Biochemist: How does a small protein grip a surface that mixes strands, oily helix side chains and charged groups, when every polar atom it buries must give up water? The target is a relaxase/mobilization nuclease domain-containing protein from Enterobacteriaceae.

Its sequence is: LPVMSESGRVWTGDEILEAKEHMIDRANDPQHVMNDKGKENKKITQNIVFSPPVSAKVKPEDLLESVRKTMQKKYPNHRFVLGYHCDKKEHPHVHVVFRIRDNDGKRADIREKDLREIRTGFCEELKLKGYD

The starting minibinder, 63 residues long, is: MIKINLRGKEVDVIKEDNVVAVASTDLDEGDEMDLFQDPETLKWYIRIRFADGEIEEKEVVEN

Predicted complex (target, then binder):
């Protein structure tokens, strides 16, 4: 399945390694992600999933763009990748892998308030594209 | 906000008016989290496919 970046760049097939390189934070010491004396490892990415209601019947491209714009507007200096997924139940959703440190090394902290803002922005982007 | 635990992984869910966003910082590389709505019952579910291949799925409900 294709993977899209925050800027709308698309990777397909054998290009998955480039998508992974896009998400690597070279400022992180690899030792920071290893268990050392049982201490917590720092997470590099966070998983976020968006799903519209079944009744909205959102087209795949509109769903992807709605999520991309939502995340880009709130986190304009963060890298992320997103992918469209639709299982046999025909329930489309977008899976986002979000890099926690932005391009300047500042960490995002997605709390309840932030997740609510993200959901609201997703709804607004869908509405702009003609969905409920 | 609804908090759901699947095999020790905590997931935060915002669900309003049948539009849902979900986030988790507990997932490891190789874990996949999915969110979907049953078209007949209109109930929402969170599913995690763990890196070892095991799948856990729970309904999104208020605690």

Structural biologist: The structures and binding effects here are computed estimates that only experiments could confirm. Each variant is built on the running best, initially the starting design.

Biochemist: Can the L35->R + Q37->Y variant out-bind the starting design?

Structural biologist: No, it is predicted to fall short. Binder L35 rests against target V49 and S51, while binder Q37 hydrogen-bonds to the backbone of target V54. The variant cannot be placed reliably, so burying a charge and losing that bond are only possible explanations.

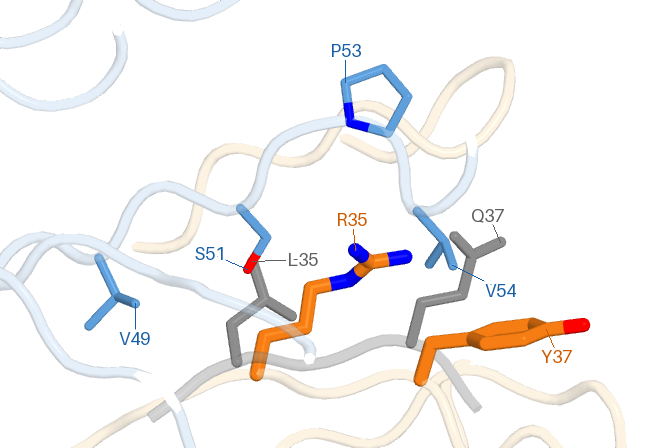
L35->R + Q37->Y near target V49, S51 and V54, with old side chains gray, new ones orange and target residues blue. Throughout, dashed lines are the polar contacts of just the one model drawn; the discussion ignores those that don't recur across predictions.

Biochemist: Would you expect E16->D + L35->F to help the binder engage the target?

Structural biologist: No, predicted engagement seems unaffected. Binder E16 forms salt bridges with target R116 and R119; the shorter aspartate keeps only the latter. Phenylalanine preserves leucine's contacts and adds a backbone hydrogen bond to target S51, suggesting room for a larger hydrophobe. Neither edit is kept.

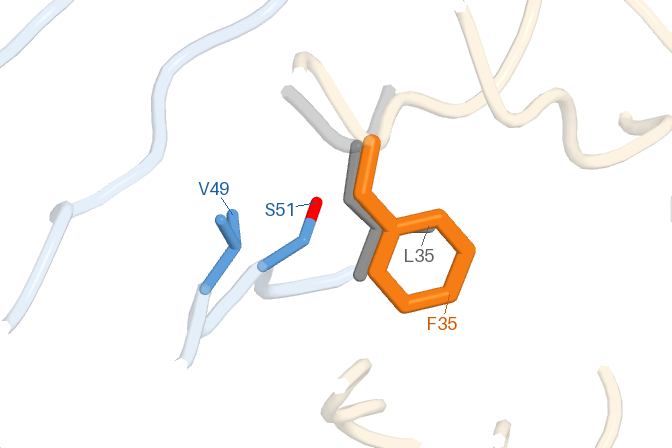
L35->F beside target V49 and S51.

Biochemist: With M1->Y + E16->D, would the complex be more or less stable?

Structural biologist: About equally stable in the model, so the starting design stays. Tyrosine lies against target E112 as methionine does. Binder D16 now only grazes target R119, hinting that this loop's salt bridges are dispensable.

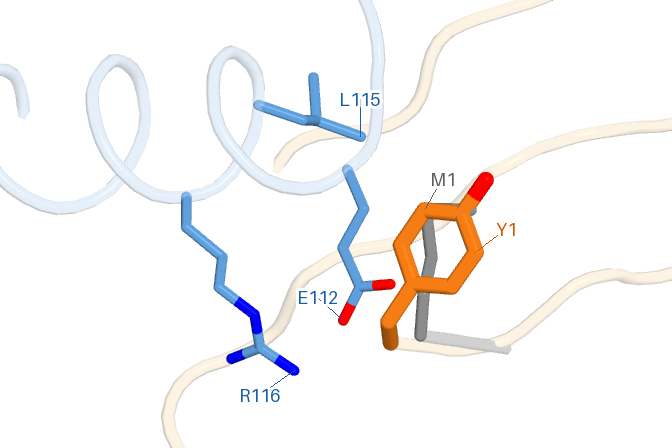
M1->Y near target E112, L115 and R116.

Biochemist: Does N18->S + Q37->I weaken the interaction?

Structural biologist: Yes, the predicted interaction weakens. The binder shifts, settling its loop residue S18 against target P52, P53 and F122. Isoleucine touches target H91 but lacks the amide that bonds to target V54. That loss may matter, though the edits are not separated.

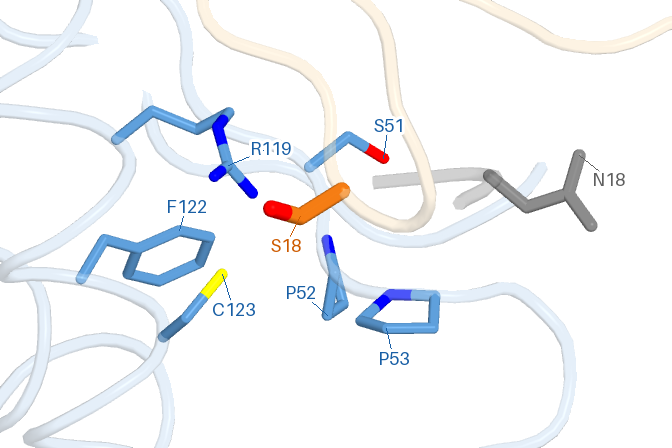
N18->S near target P52, P53 and F122, with the old binder laid onto the new pose.

Biochemist: Can the M33->I + P39->K variant out-bind the running best?

Structural biologist: Yes, it is predicted to, and both edits carry forward. Binder M33 lies against target N47 and V49, whereas isoleucine only brushes target V49, H93 and H95. Loop position 39 touches target V54 either way. These contacts don't explain the gain; isoleucine's preference for strands may contribute, as may binder V22 newly reaching target L115.

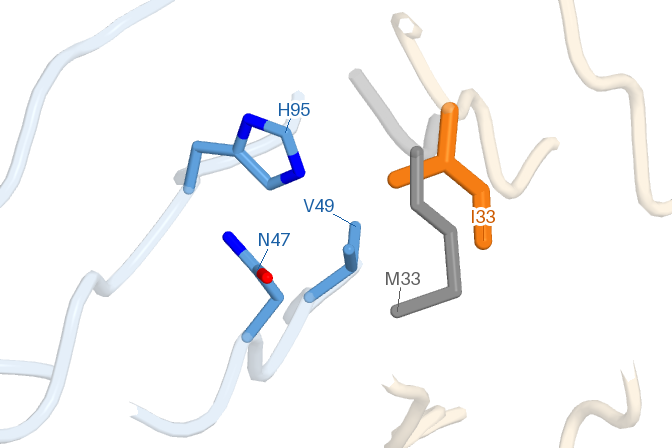
M33->I near target N47, V49 and H95.

Biochemist: Would you expect D12->G + S24->T to help engagement?

Structural biologist: No, the edits are expected to hinder it. Binder S24 hydrogen-bonds to target Q46 and touches L115; T24 instead pairs its backbone with target N47. The binder shifts, and its A21 loses backbone pairing with target S51. Position 12 hardly contacts the target, but glycine could loosen its strand.

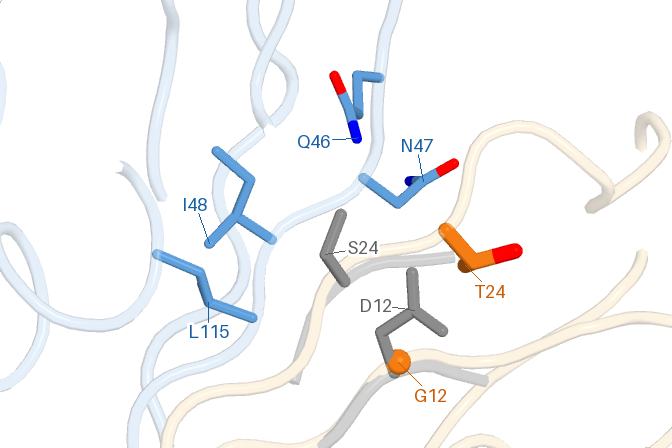
D12->G + S24->T with target Q46, N47 and L115.

Biochemist: If L27->M + D34->N went in, would the complex be more or less stable?

Structural biologist: About equally stable, by prediction. Asparagine replaces a like-charge encounter with target D87 by a hydrogen bond and keeps the bond to target H93. Methionine still touches target N47, but loses a backbone hydrogen bond there. The effects may cancel or simply be small, and neither edit is kept.

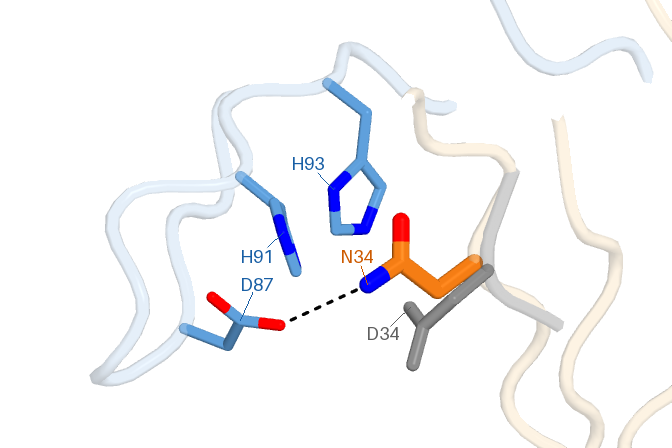
D34->N among target D87, H91 and H93.

Biochemist: Does A23->R + K39->E weaken the interaction?

Structural biologist: Yes, predicted binding is far weaker, with no dependable arrangement of the complex. Binder A23 pairs backbone to backbone with target V49, where a long, charged arginine may not fit. The charge reversal at binder position 39, beside target V54, could also contribute.

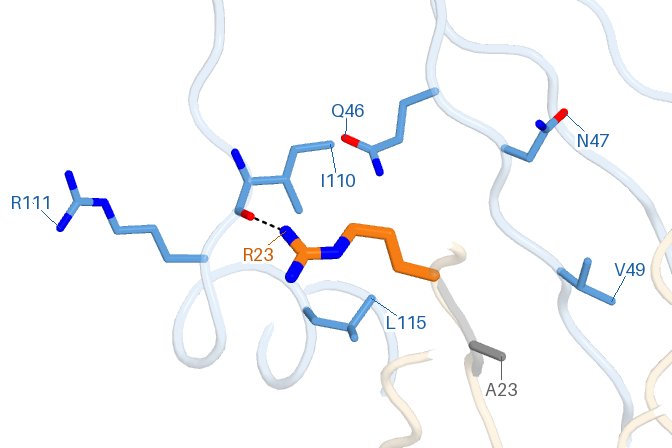
A23->R near target Q46, V49, I110 and L115.

Biochemist: Can A21->M + A23->T + F36->Y out-bind the running best?

Structural biologist: No, it falls short in the model. The alanines pair with the backbone of target S51 and V49. In the shifted complex those pairings give way, with methionine against target F50, I118 and R119, and threonine against I48 and L115. Tyrosine merely skims target D87 and K89. Extra bulk plausibly pushes the binder's pairing strand out of alignment.

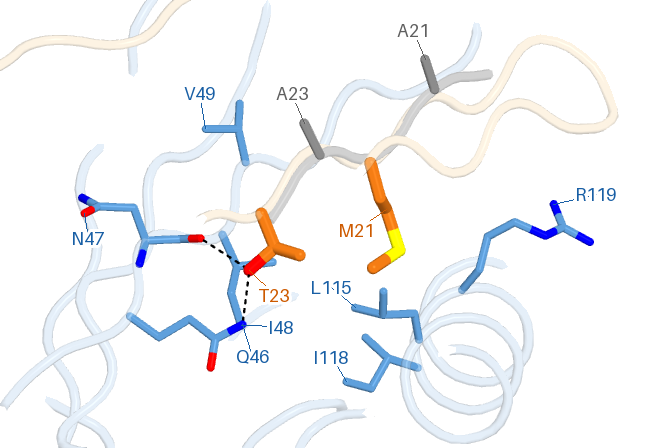
A21->M + A23->T near target I48, V49, L115 and I118, with the old binder laid onto the new pose.

Biochemist: Should D26->K + F36->I help the binder engage?

Structural biologist: No, it is predicted to hinder engagement severely, and no trustworthy pose emerges. Binder D26 forms a salt bridge from its loop to target K43, so lysine probably turns attraction into repulsion. Isoleucine also removes an aromatic ring near target H91, so the blame cannot be assigned.

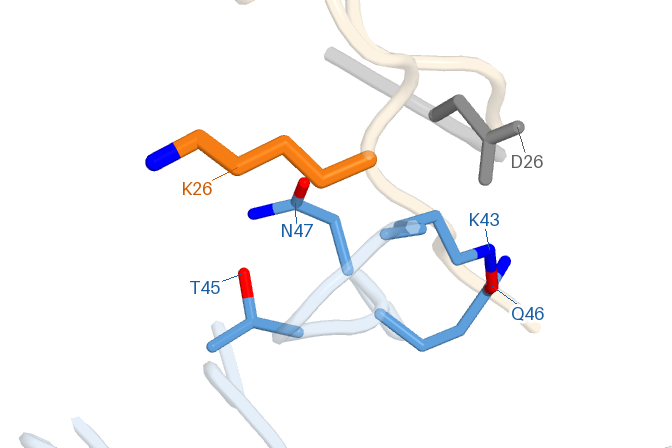
D26->K near target K43, T45 and Q46, with the variant laid onto the earlier design's pose.

Biochemist: With I14->R + D26->S, is the complex more or less stable?

Structural biologist: Less stable, as modelled. Binder I14 lies on target helix residues L115, R116 and R119. Arginine keeps those contacts but brings positive charge close to R116. Serine hydrogen-bonds to target K43 and Q46 but cannot form the salt bridge. Either electrostatic change could be costly.

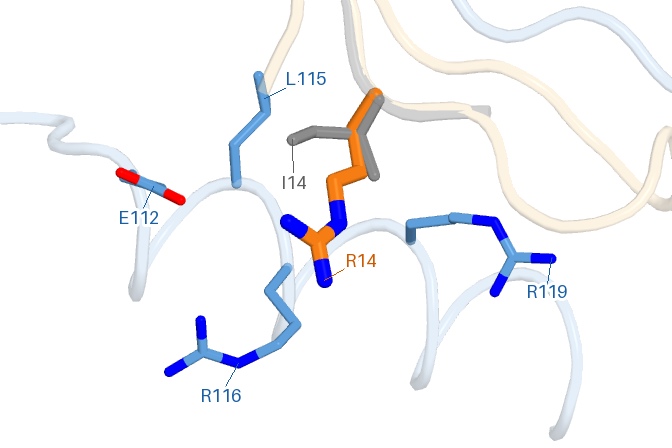
I14->R beside target L115, R116 and R119.

Biochemist: Does V20->E + F36->W weaken the interaction?

Structural biologist: No, the predicted interaction tightens, making this the running best. Binder V20 touches target R119 and F122; glutamate stretches across target P53, F122, C123 and L126, presumably using its methylene groups. Tryptophan rests against target H91, which phenylalanine scarcely reaches. Either could help, and the gain comes although binder D26 loses its salt bridge.

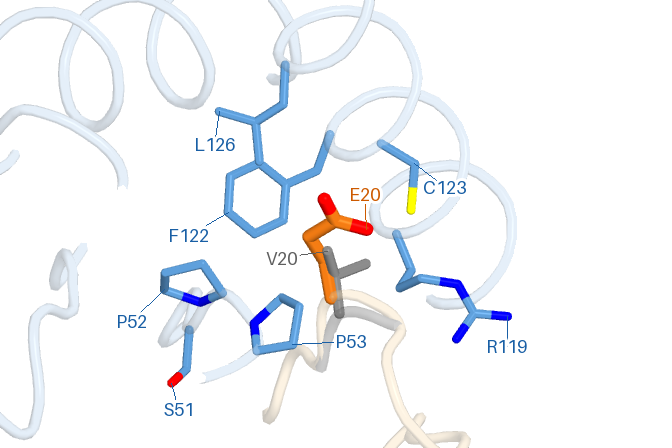
V20->E among target P53, F122, C123 and L126.

Biochemist: Can V19->F + E20->V out-bind the running best?

Structural biologist: No, the prediction is a tie, and neither edit stays. Binder position 19 moves from target R119 to P53 and C123, while valine returns to target R119 and F122. The ring may cover part of the surface that glutamate vacates.

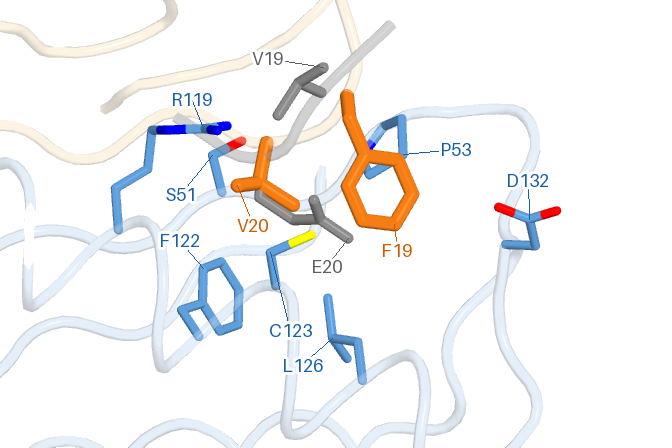
V19->F + E20->V near target P53, R119, F122 and C123.

Biochemist: Would you expect V19->F + S24->M + R49->T to help?

Structural biologist: Yes, engagement is predicted to improve, and all three carry forward. Methionine trades serine's hydrogen bond for packing against target Q46, I110 and L115, a plausible fit for a flexible hydrophobe. Binder F19 only brushes target P53 and R119, and binder position 49 has no lasting contact before or after. Binder E20 and D26 also gain salt bridges to target R119 and K43, respectively. No single edit can take the credit.

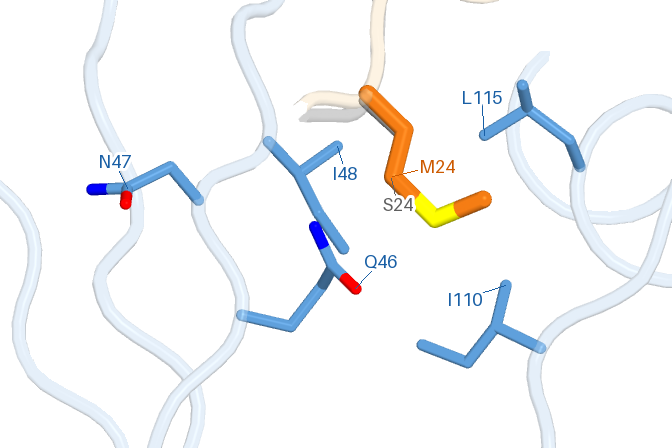
S24->M beside target Q46, I110 and L115.

Biochemist: Would I14->Q + E20->Y make the complex more or less stable?

Structural biologist: Less stable, by prediction. Glutamine keeps isoleucine's neighbors but puts a polar amide by target L115. Tyrosine extends to target P52 and A56 while giving up the salt bridge with R119. Broader contact apparently does not offset those changes.

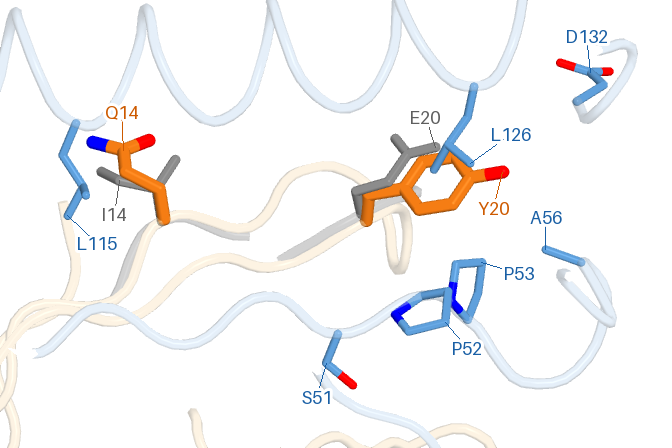
I14->Q + E20->Y with target P52, P53, A56 and L115.

Biochemist: Does E20->V + L42->K weaken the interaction?

Structural biologist: No, the modelled interaction is essentially unaffected, so the running best stands. Valine loses the salt bridge but still touches target R119, F122 and C123, and binder F19 settles onto target P53, C123 and D132, perhaps compensating. Binder position 42 remains peripheral, grazing target S55 instead of V54.

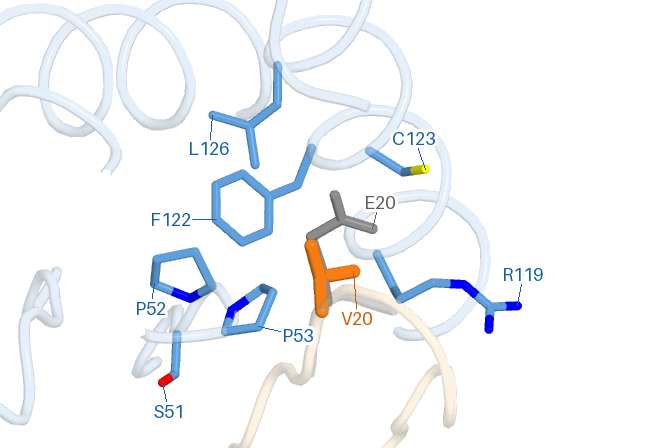
E20->V near target R119, F122 and C123.

Biochemist: Which design is best overall?

Structural biologist: The one carrying V19->F + V20->E + S24->M + M33->I + F36->W + P39->K + R49->T. It is predicted to bind far better than the start, with a confidently modelled interface.

Its sequence is: MIKINLRGKEVDVIKEDNFEAVAMTDLDEGDEIDLWQDKETLKWYIRITFADGEIEEKEVVEN

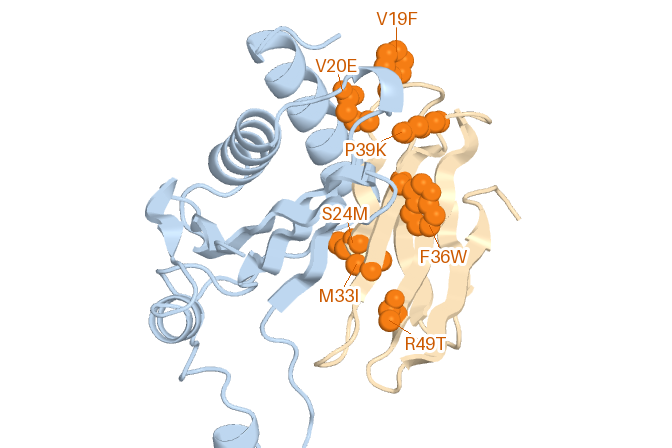
The final complex, with the target pale blue, the binder pale orange and side chains that differ from the start as orange spheres.

Biochemist: So what does this target want from a binder?

Structural biologist: The predictions favor a paired strand, with binder A21, A23 and T25 bonding to the backbone of target S51, V49 and N47. Positions 21 and 23 seem best kept small, while hydrophobic binder I14, V22 and M24 cover the surface around target L115. Binder position 20 accepts glutamate or valine against target F122 and C123, at least with phenylalanine next door.

On the neighboring binder strand, they favor isoleucine at 33, leucine or phenylalanine at 35, tryptophan at 36 against target H91, and glutamine at 37 to bond with the backbone of target V54. Aspartate or asparagine at binder position 34 suits target H93, and an acid at loop position 26 complements target K43.

They disfavor bulk at binder positions 21 and 23, polar or positive replacements at 14, positive charge at 26 or 35, and loss of the amide at 37. Because the edits come in combinations, each of these preferences remains an inference.